Side-chain swaps in a minibinder against acireductone dioxygenase

The surface that this binder covered on fungal acireductone dioxygenase was made mostly of loops, with contributions from strands and a helix. It mixed acidic and basic side chains with histidines and a few hydrophobic groups. The binder was a helical miniprotein of 66 residues.

Target sequence: MKAYFYDNEPGDQRQDHDSGRPADAGYLSKLGVLYHHCPSLSQVDALAAKRSYRNRDEIVVSPERMGDAYEEKVKMFFNEHLHEDEEIRYILDGEGFFDVRDESDEWVRIRVEKDDLIILPAGIYHRFTTDRNNVSAIDFIQCEKLG

Starting binder: MEEIELTEEEEREVRRLMREYFKARRAGKDADEAKEELFENLAEALPSRSFEELKRIRRQHFRRRQ

All structures and outcomes described here were computed, and no measurement of affinity supports these predictions.

In the starting model, the binder met the target through helix 1, helix 3 and its C-terminal tail. A script chose each swap and applied it to the baseline, meaning the best design up to that point.

The first mutant, H61Y, had a much lower predicted affinity than the starting binder. H61, in helix 3, had packed against target Y125 and hydrogen-bonded to it, while its backbone paired with that of target L82. With tyrosine there, the binder could not be placed reliably. The larger ring may not have fitted a site where side chain and backbone were both engaged.

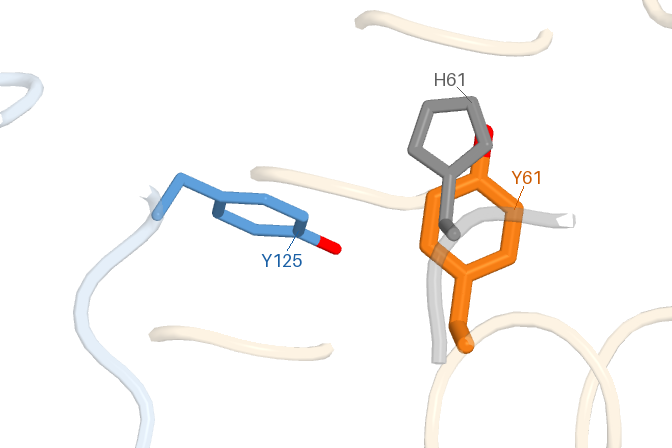
H61Y is shown beside target Y125, with the old side chain in gray, the new one in orange and the target in blue. Throughout, dashed lines are the polar contacts of just the one model drawn; a bond that most other predictions lack is treated as absent in the text.

H61F was predicted to destabilize the complex severely. Again no dependable binding arrangement emerged. Phenylalanine keeps a flat ring but cannot make histidine's side-chain hydrogen bond to target Y125, which suggested that aromatic character alone was insufficient.

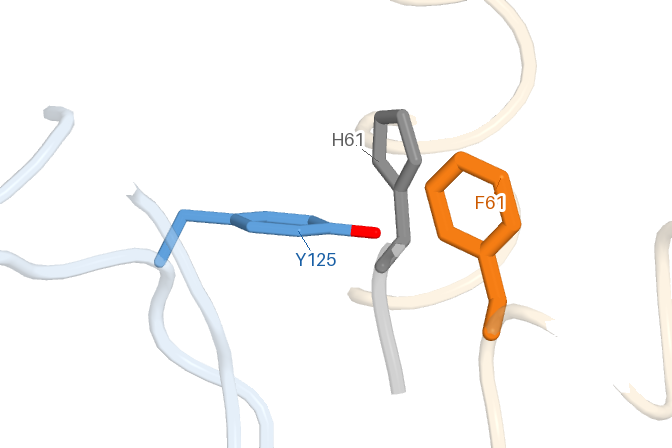
H61F is shown next to target Y125.

In helix 1, Y21D made the modelled interaction far weaker. Y21 had hydrogen-bonded to target E84, and the mutant had no well-defined position on the target. Aspartate is much shorter than tyrosine and negatively charged, so it was probably a poor neighbour for that glutamate.

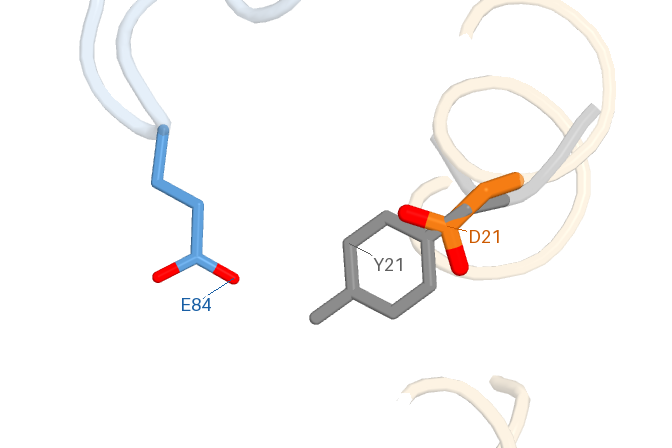
Y21D is shown with target E84, the mutant overlaid on the earlier design's pose.

The tail swap R65H left predicted affinity about the same. R65 had rested against target H83, E87 and Q142, close to the like charge of target R89. Histidine hydrogen-bonded to target H81 and R89 and lay against R89 and Q142. Elsewhere, binder R19 gained packing with target D105, and binder R58 formed a salt bridge with target E84. The new contacts brought no net benefit, and the swap was not kept.

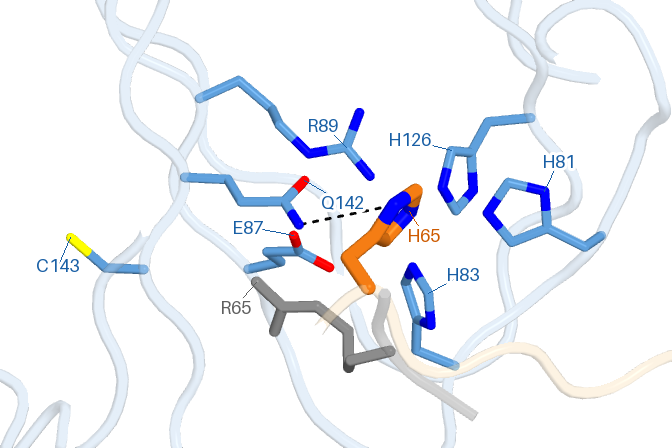
R65H is shown among target H81, H83, E87, R89 and Q142.

R63M, at the end of helix 3, was expected to enhance affinity greatly, and it became the baseline. R63 had leaned on target H81 and made backbone hydrogen bonds to target L82 and H83, whereas methionine only grazed H81. The binder shifted: its R58 formed a salt bridge with target E84, its R64 settled against target H81, and its R65 left target H83. Since methionine itself touched so little, the gain probably came from this rearrangement. The salt bridge alone was an unlikely explanation, having also appeared in R65H.

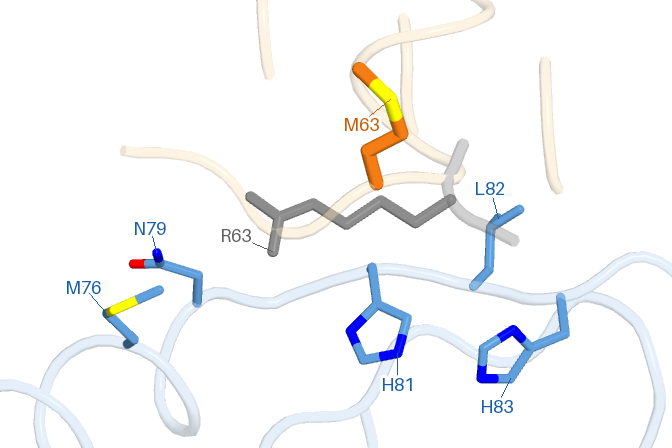
R63M is shown with target M76, N79, H81, L82 and H83.

On this new baseline, H61E was predicted to be very harmful. Glutamate kept a hydrogen bond to target Y125, but lost the packing against that ring and the backbone pairing with target L82. The binder moved, its M18 and F62 left L82, and its R58 salt bridge broke. New contacts from binder R19 to target E103 and from binder R64 to the L82 backbone did not compensate. A hydrogen bond was apparently only part of what histidine supplied.

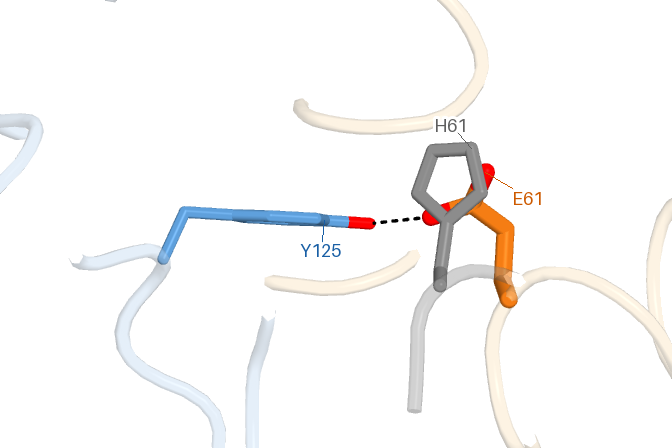
H61E is shown alongside target Y125.

R65P was predicted to be harmless but offered no gain, so the baseline stood. R65 by now only brushed target N79. Proline lay against target F77, while binder R64 lost its packing with target H81, and the two changes may have cancelled.

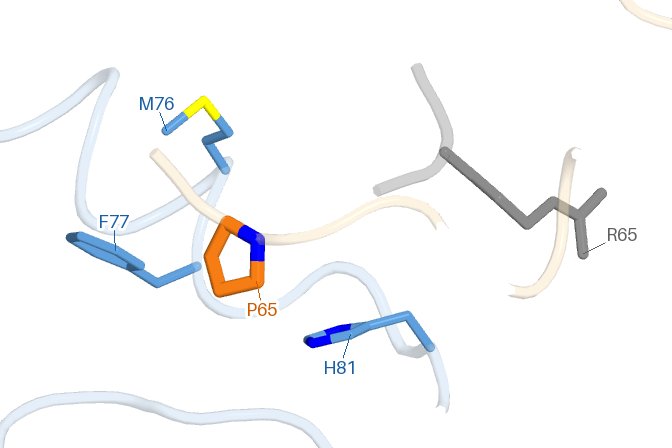
R65P is shown with target M76, F77 and H81, the old binder overlaid on the new pose.

Predicted affinity fell sharply with R15V. From helix 1, R15 had formed a salt bridge with target D105 and lain against target R101 and Y125, despite sharing R101's positive charge. The mutant gave no trustworthy model of the complex. Valine is short and uncharged, so it could not form the salt bridge and probably could not reach the same surface.

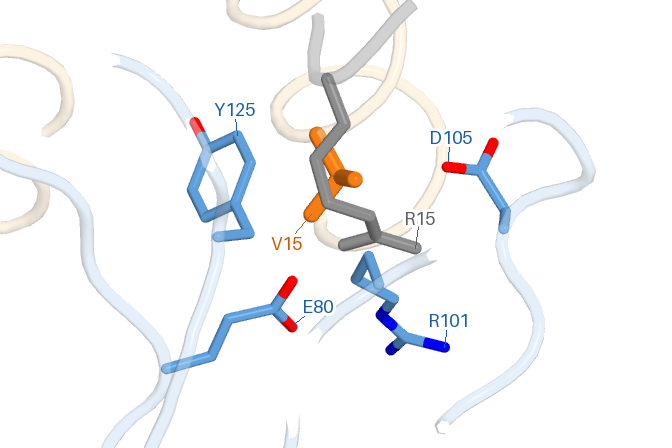
R15V is shown with target E80, R101, D105 and Y125.

F22W, also in helix 1, was expected to reduce affinity greatly. F22 had nestled against target L82, E84, A122 and G123, of which tryptophan retained only E84 and G123. As the binder shifted, its H61 lost both the backbone bond to target L82 and the packing with target Y125, and its R65 replaced R58 as the salt-bridge partner of target E84. The bulkier ring seemed to disturb contacts well beyond its own site.

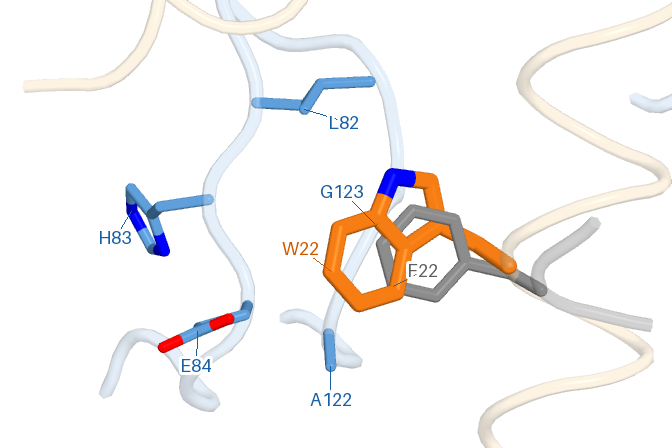
F22W is shown against target L82, H83, E84, A122 and G123.

With F22K, the modelled interaction became much weaker, and no reliable placement was found. Although lysine could in principle pair with target E84, a flexible charged chain was probably a poor substitute for a flat hydrophobic ring against target L82, A122 and G123.

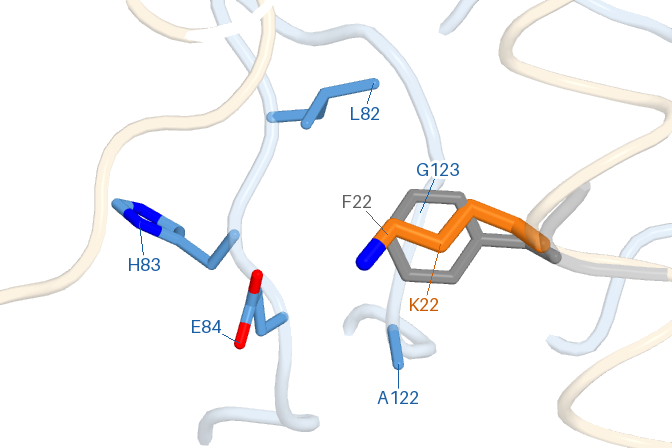
F22K is shown with target L82, E84, A122 and G123, the mutant overlaid on the earlier design's pose.

R15W was predicted to destabilize the complex strongly. The binder's position was too uncertain to assign new contacts. Tryptophan offers ample packing surface but no charge for target D105. Taken with R15V, this suggested that hydrophobic bulk, small or large, could not replace arginine's combination of reach and charge.

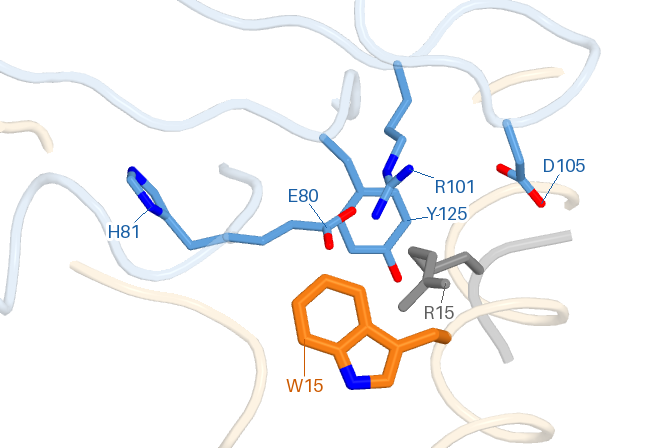
R15W is shown among target E80, H81, R101, D105 and Y125.

In helix 3, R58M lowered predicted affinity by a wide margin. The salt bridge from R58 to target E84 disappeared, and methionine found no lasting partner. In the shifted complex, binder F62 left target H83 and binder R64 left target H81. Binder Y21 and K35 engaged E84 instead, but binder E11 came near the like charge of target E80. The R58 salt bridge may therefore have helped to hold the binder in a favorable orientation.

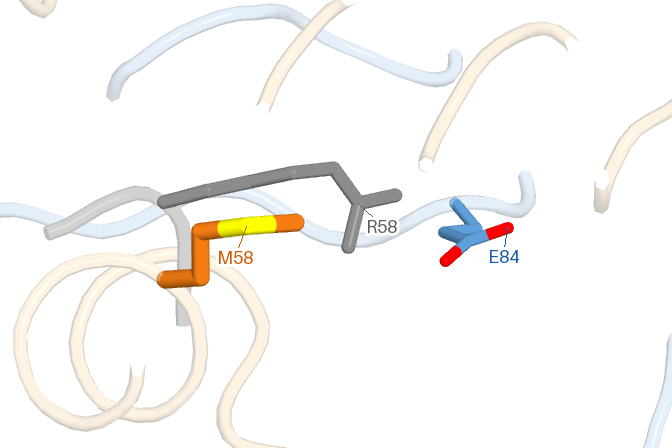
R58M is shown beside target E84.

R65H, now in the presence of M63, left the modelled interaction essentially unchanged and was set aside. Histidine lay against target M76 and N79, where arginine had merely skimmed N79. Extra contact at this position again seemed to count for little.

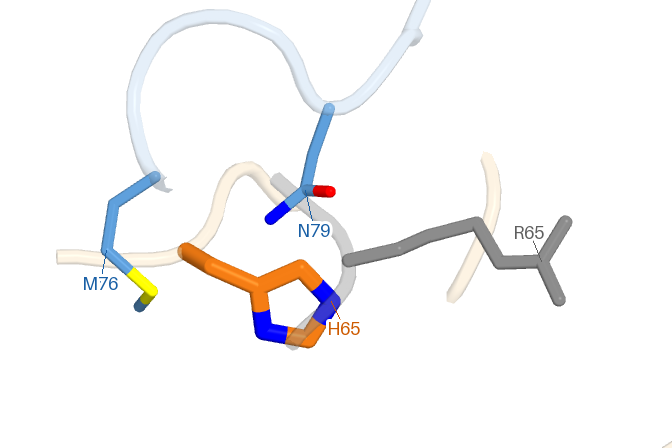
R65H is shown with target M76 and N79, the old binder overlaid on the new pose.

F22S was predicted to be highly harmful. Serine hydrogen-bonded to the backbone of target A122 and touched G123, but gave up the ring's contacts with target L82 and E84. The binder shifted, bringing its Y21 onto target E84 and G123. It also lost the R58 salt bridge, the H61 backbone bond and the packing of R15 with target R101. With larger, charged and smaller replacements all disfavored, the site appeared to suit phenylalanine in both size and hydrophobicity.

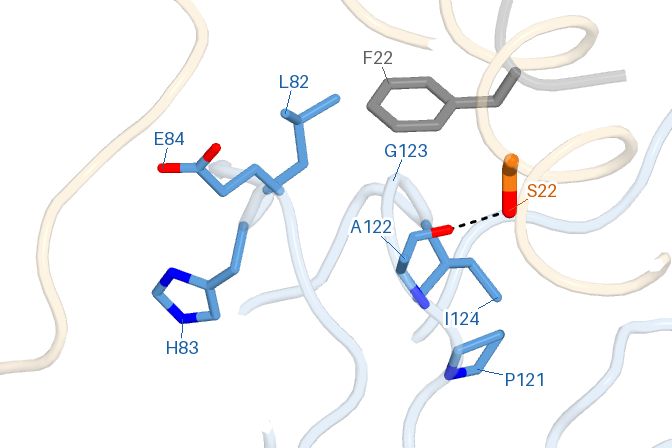
F22S is shown with target L82, H83, E84, A122 and G123.

R64Y was expected to have little effect on affinity and was not carried forward. In the tail, R64 had lain against target F77, N79 and H81. Tyrosine kept F77 and H81 and exchanged N79 for M76, suggesting that this packing did not depend on a positive charge.

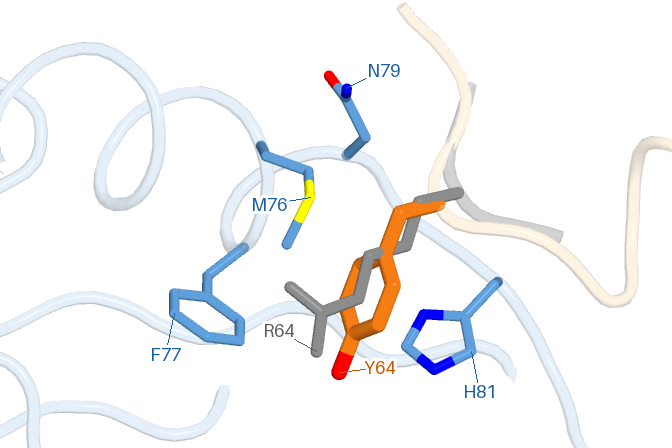
R64Y is shown among target M76, F77, N79 and H81.

Predicted affinity was higher with R65G, which joined R63M in the baseline. Arginine had made only glancing contact with target N79, and glycine sat just as lightly near target M76, F77, N79 and H81. These contacts did not explain the gain. Glycine allows backbone conformations that are unfavorable for arginine, histidine and proline, and may have let the tail settle more comfortably.

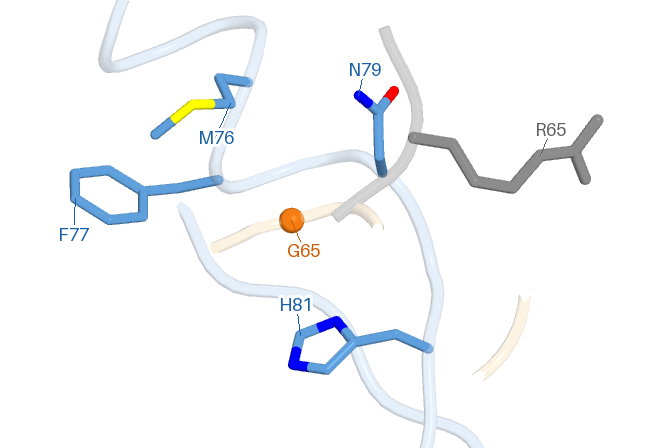
R65G is shown with target M76, F77, N79 and H81, the old binder overlaid on the new pose.

At the C-terminus, Q66L made the modelled interaction far weaker. Q66 had scarcely reached target M76 and H83. Leucine packed against target F77, F128 and F140, with backbone hydrogen bonds to target H81 and H126. The contacts looked favorable and did not account for the loss, although drawing the chain end into this site may have carried a cost.

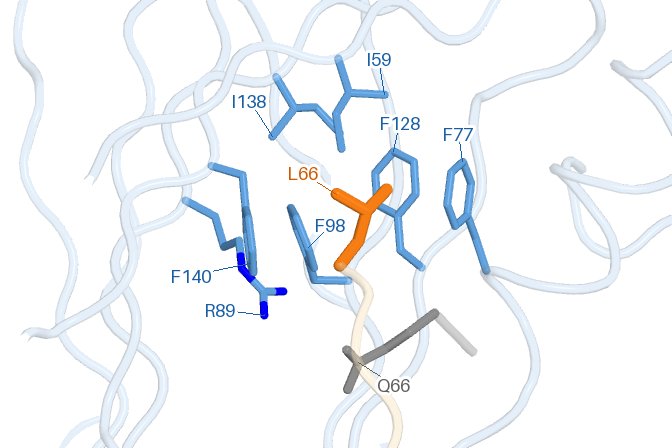
Q66L is shown with target F77, F128 and F140, the old binder overlaid on the new pose.

H61E, repeated on the R63M/R65G baseline, was again expected to reduce affinity greatly. Glutamate retained the hydrogen bond to target Y125 but neither the ring packing nor the backbone bond to target L82. Binder R58 lost its salt bridge, and binder F62 came away from target L82 and H83. The similar damage on two baselines suggested that H61 helped to seat its neighbours in helix 3.

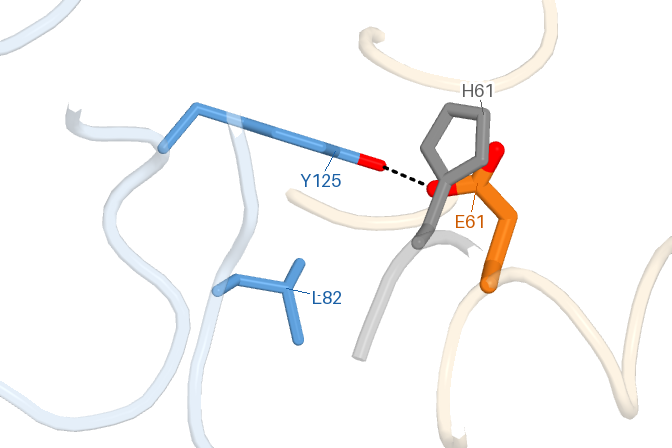
H61E is shown with target L82 and Y125.

The best design overall was R63M/R65G, with a confidently modelled interface and a much higher predicted affinity than the starting binder.

Final binder: MEEIELTEEEEREVRRLMREYFKARRAGKDADEAKEELFENLAEALPSRSFEELKRIRRQHFMRGQ

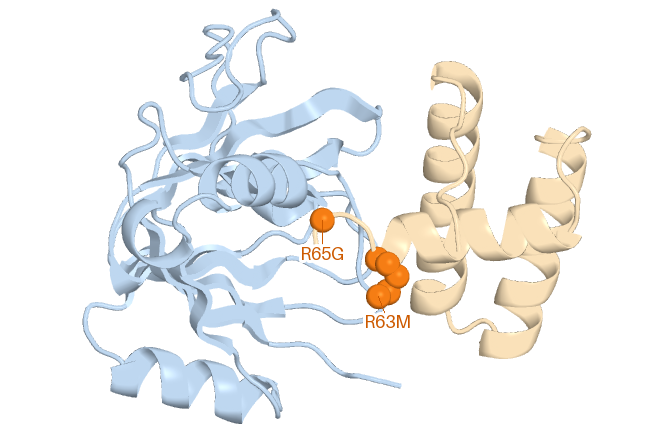
The final complex is shown with the target in pale blue, the binder in pale orange and the R63M/R65G swaps as orange spheres.

The predictions favored a binder that covered target L82 and Y125 with well-fitted side chains and paired arginines with the nearby acidic residues. On the binder, position 22 called for phenylalanine against target L82, E84, A122 and G123. Position 61 called for histidine, which combined packing and hydrogen bonding at target Y125 with backbone pairing to L82. Arginine was preferred at 15, bridging to target E80 and D105, and at 58, bridging to target E84. Binder M18 and F62 added packing around target L82, and binder R19 paired with target D105, though none of these was tested by a swap.

Near the binder's C-terminus, the predictions favored methionine at 63 and glycine at 65 over arginine, although neither made much contact. Between them, R64 ended up against target N79 and E80, with hydrogen bonds to E80 and H81. The changes to avoid were resizing or charging the rings at 22 and 61, replacing arginine at 15 or 58 with a hydrophobic residue, and placing aspartate at 21 or leucine at 66.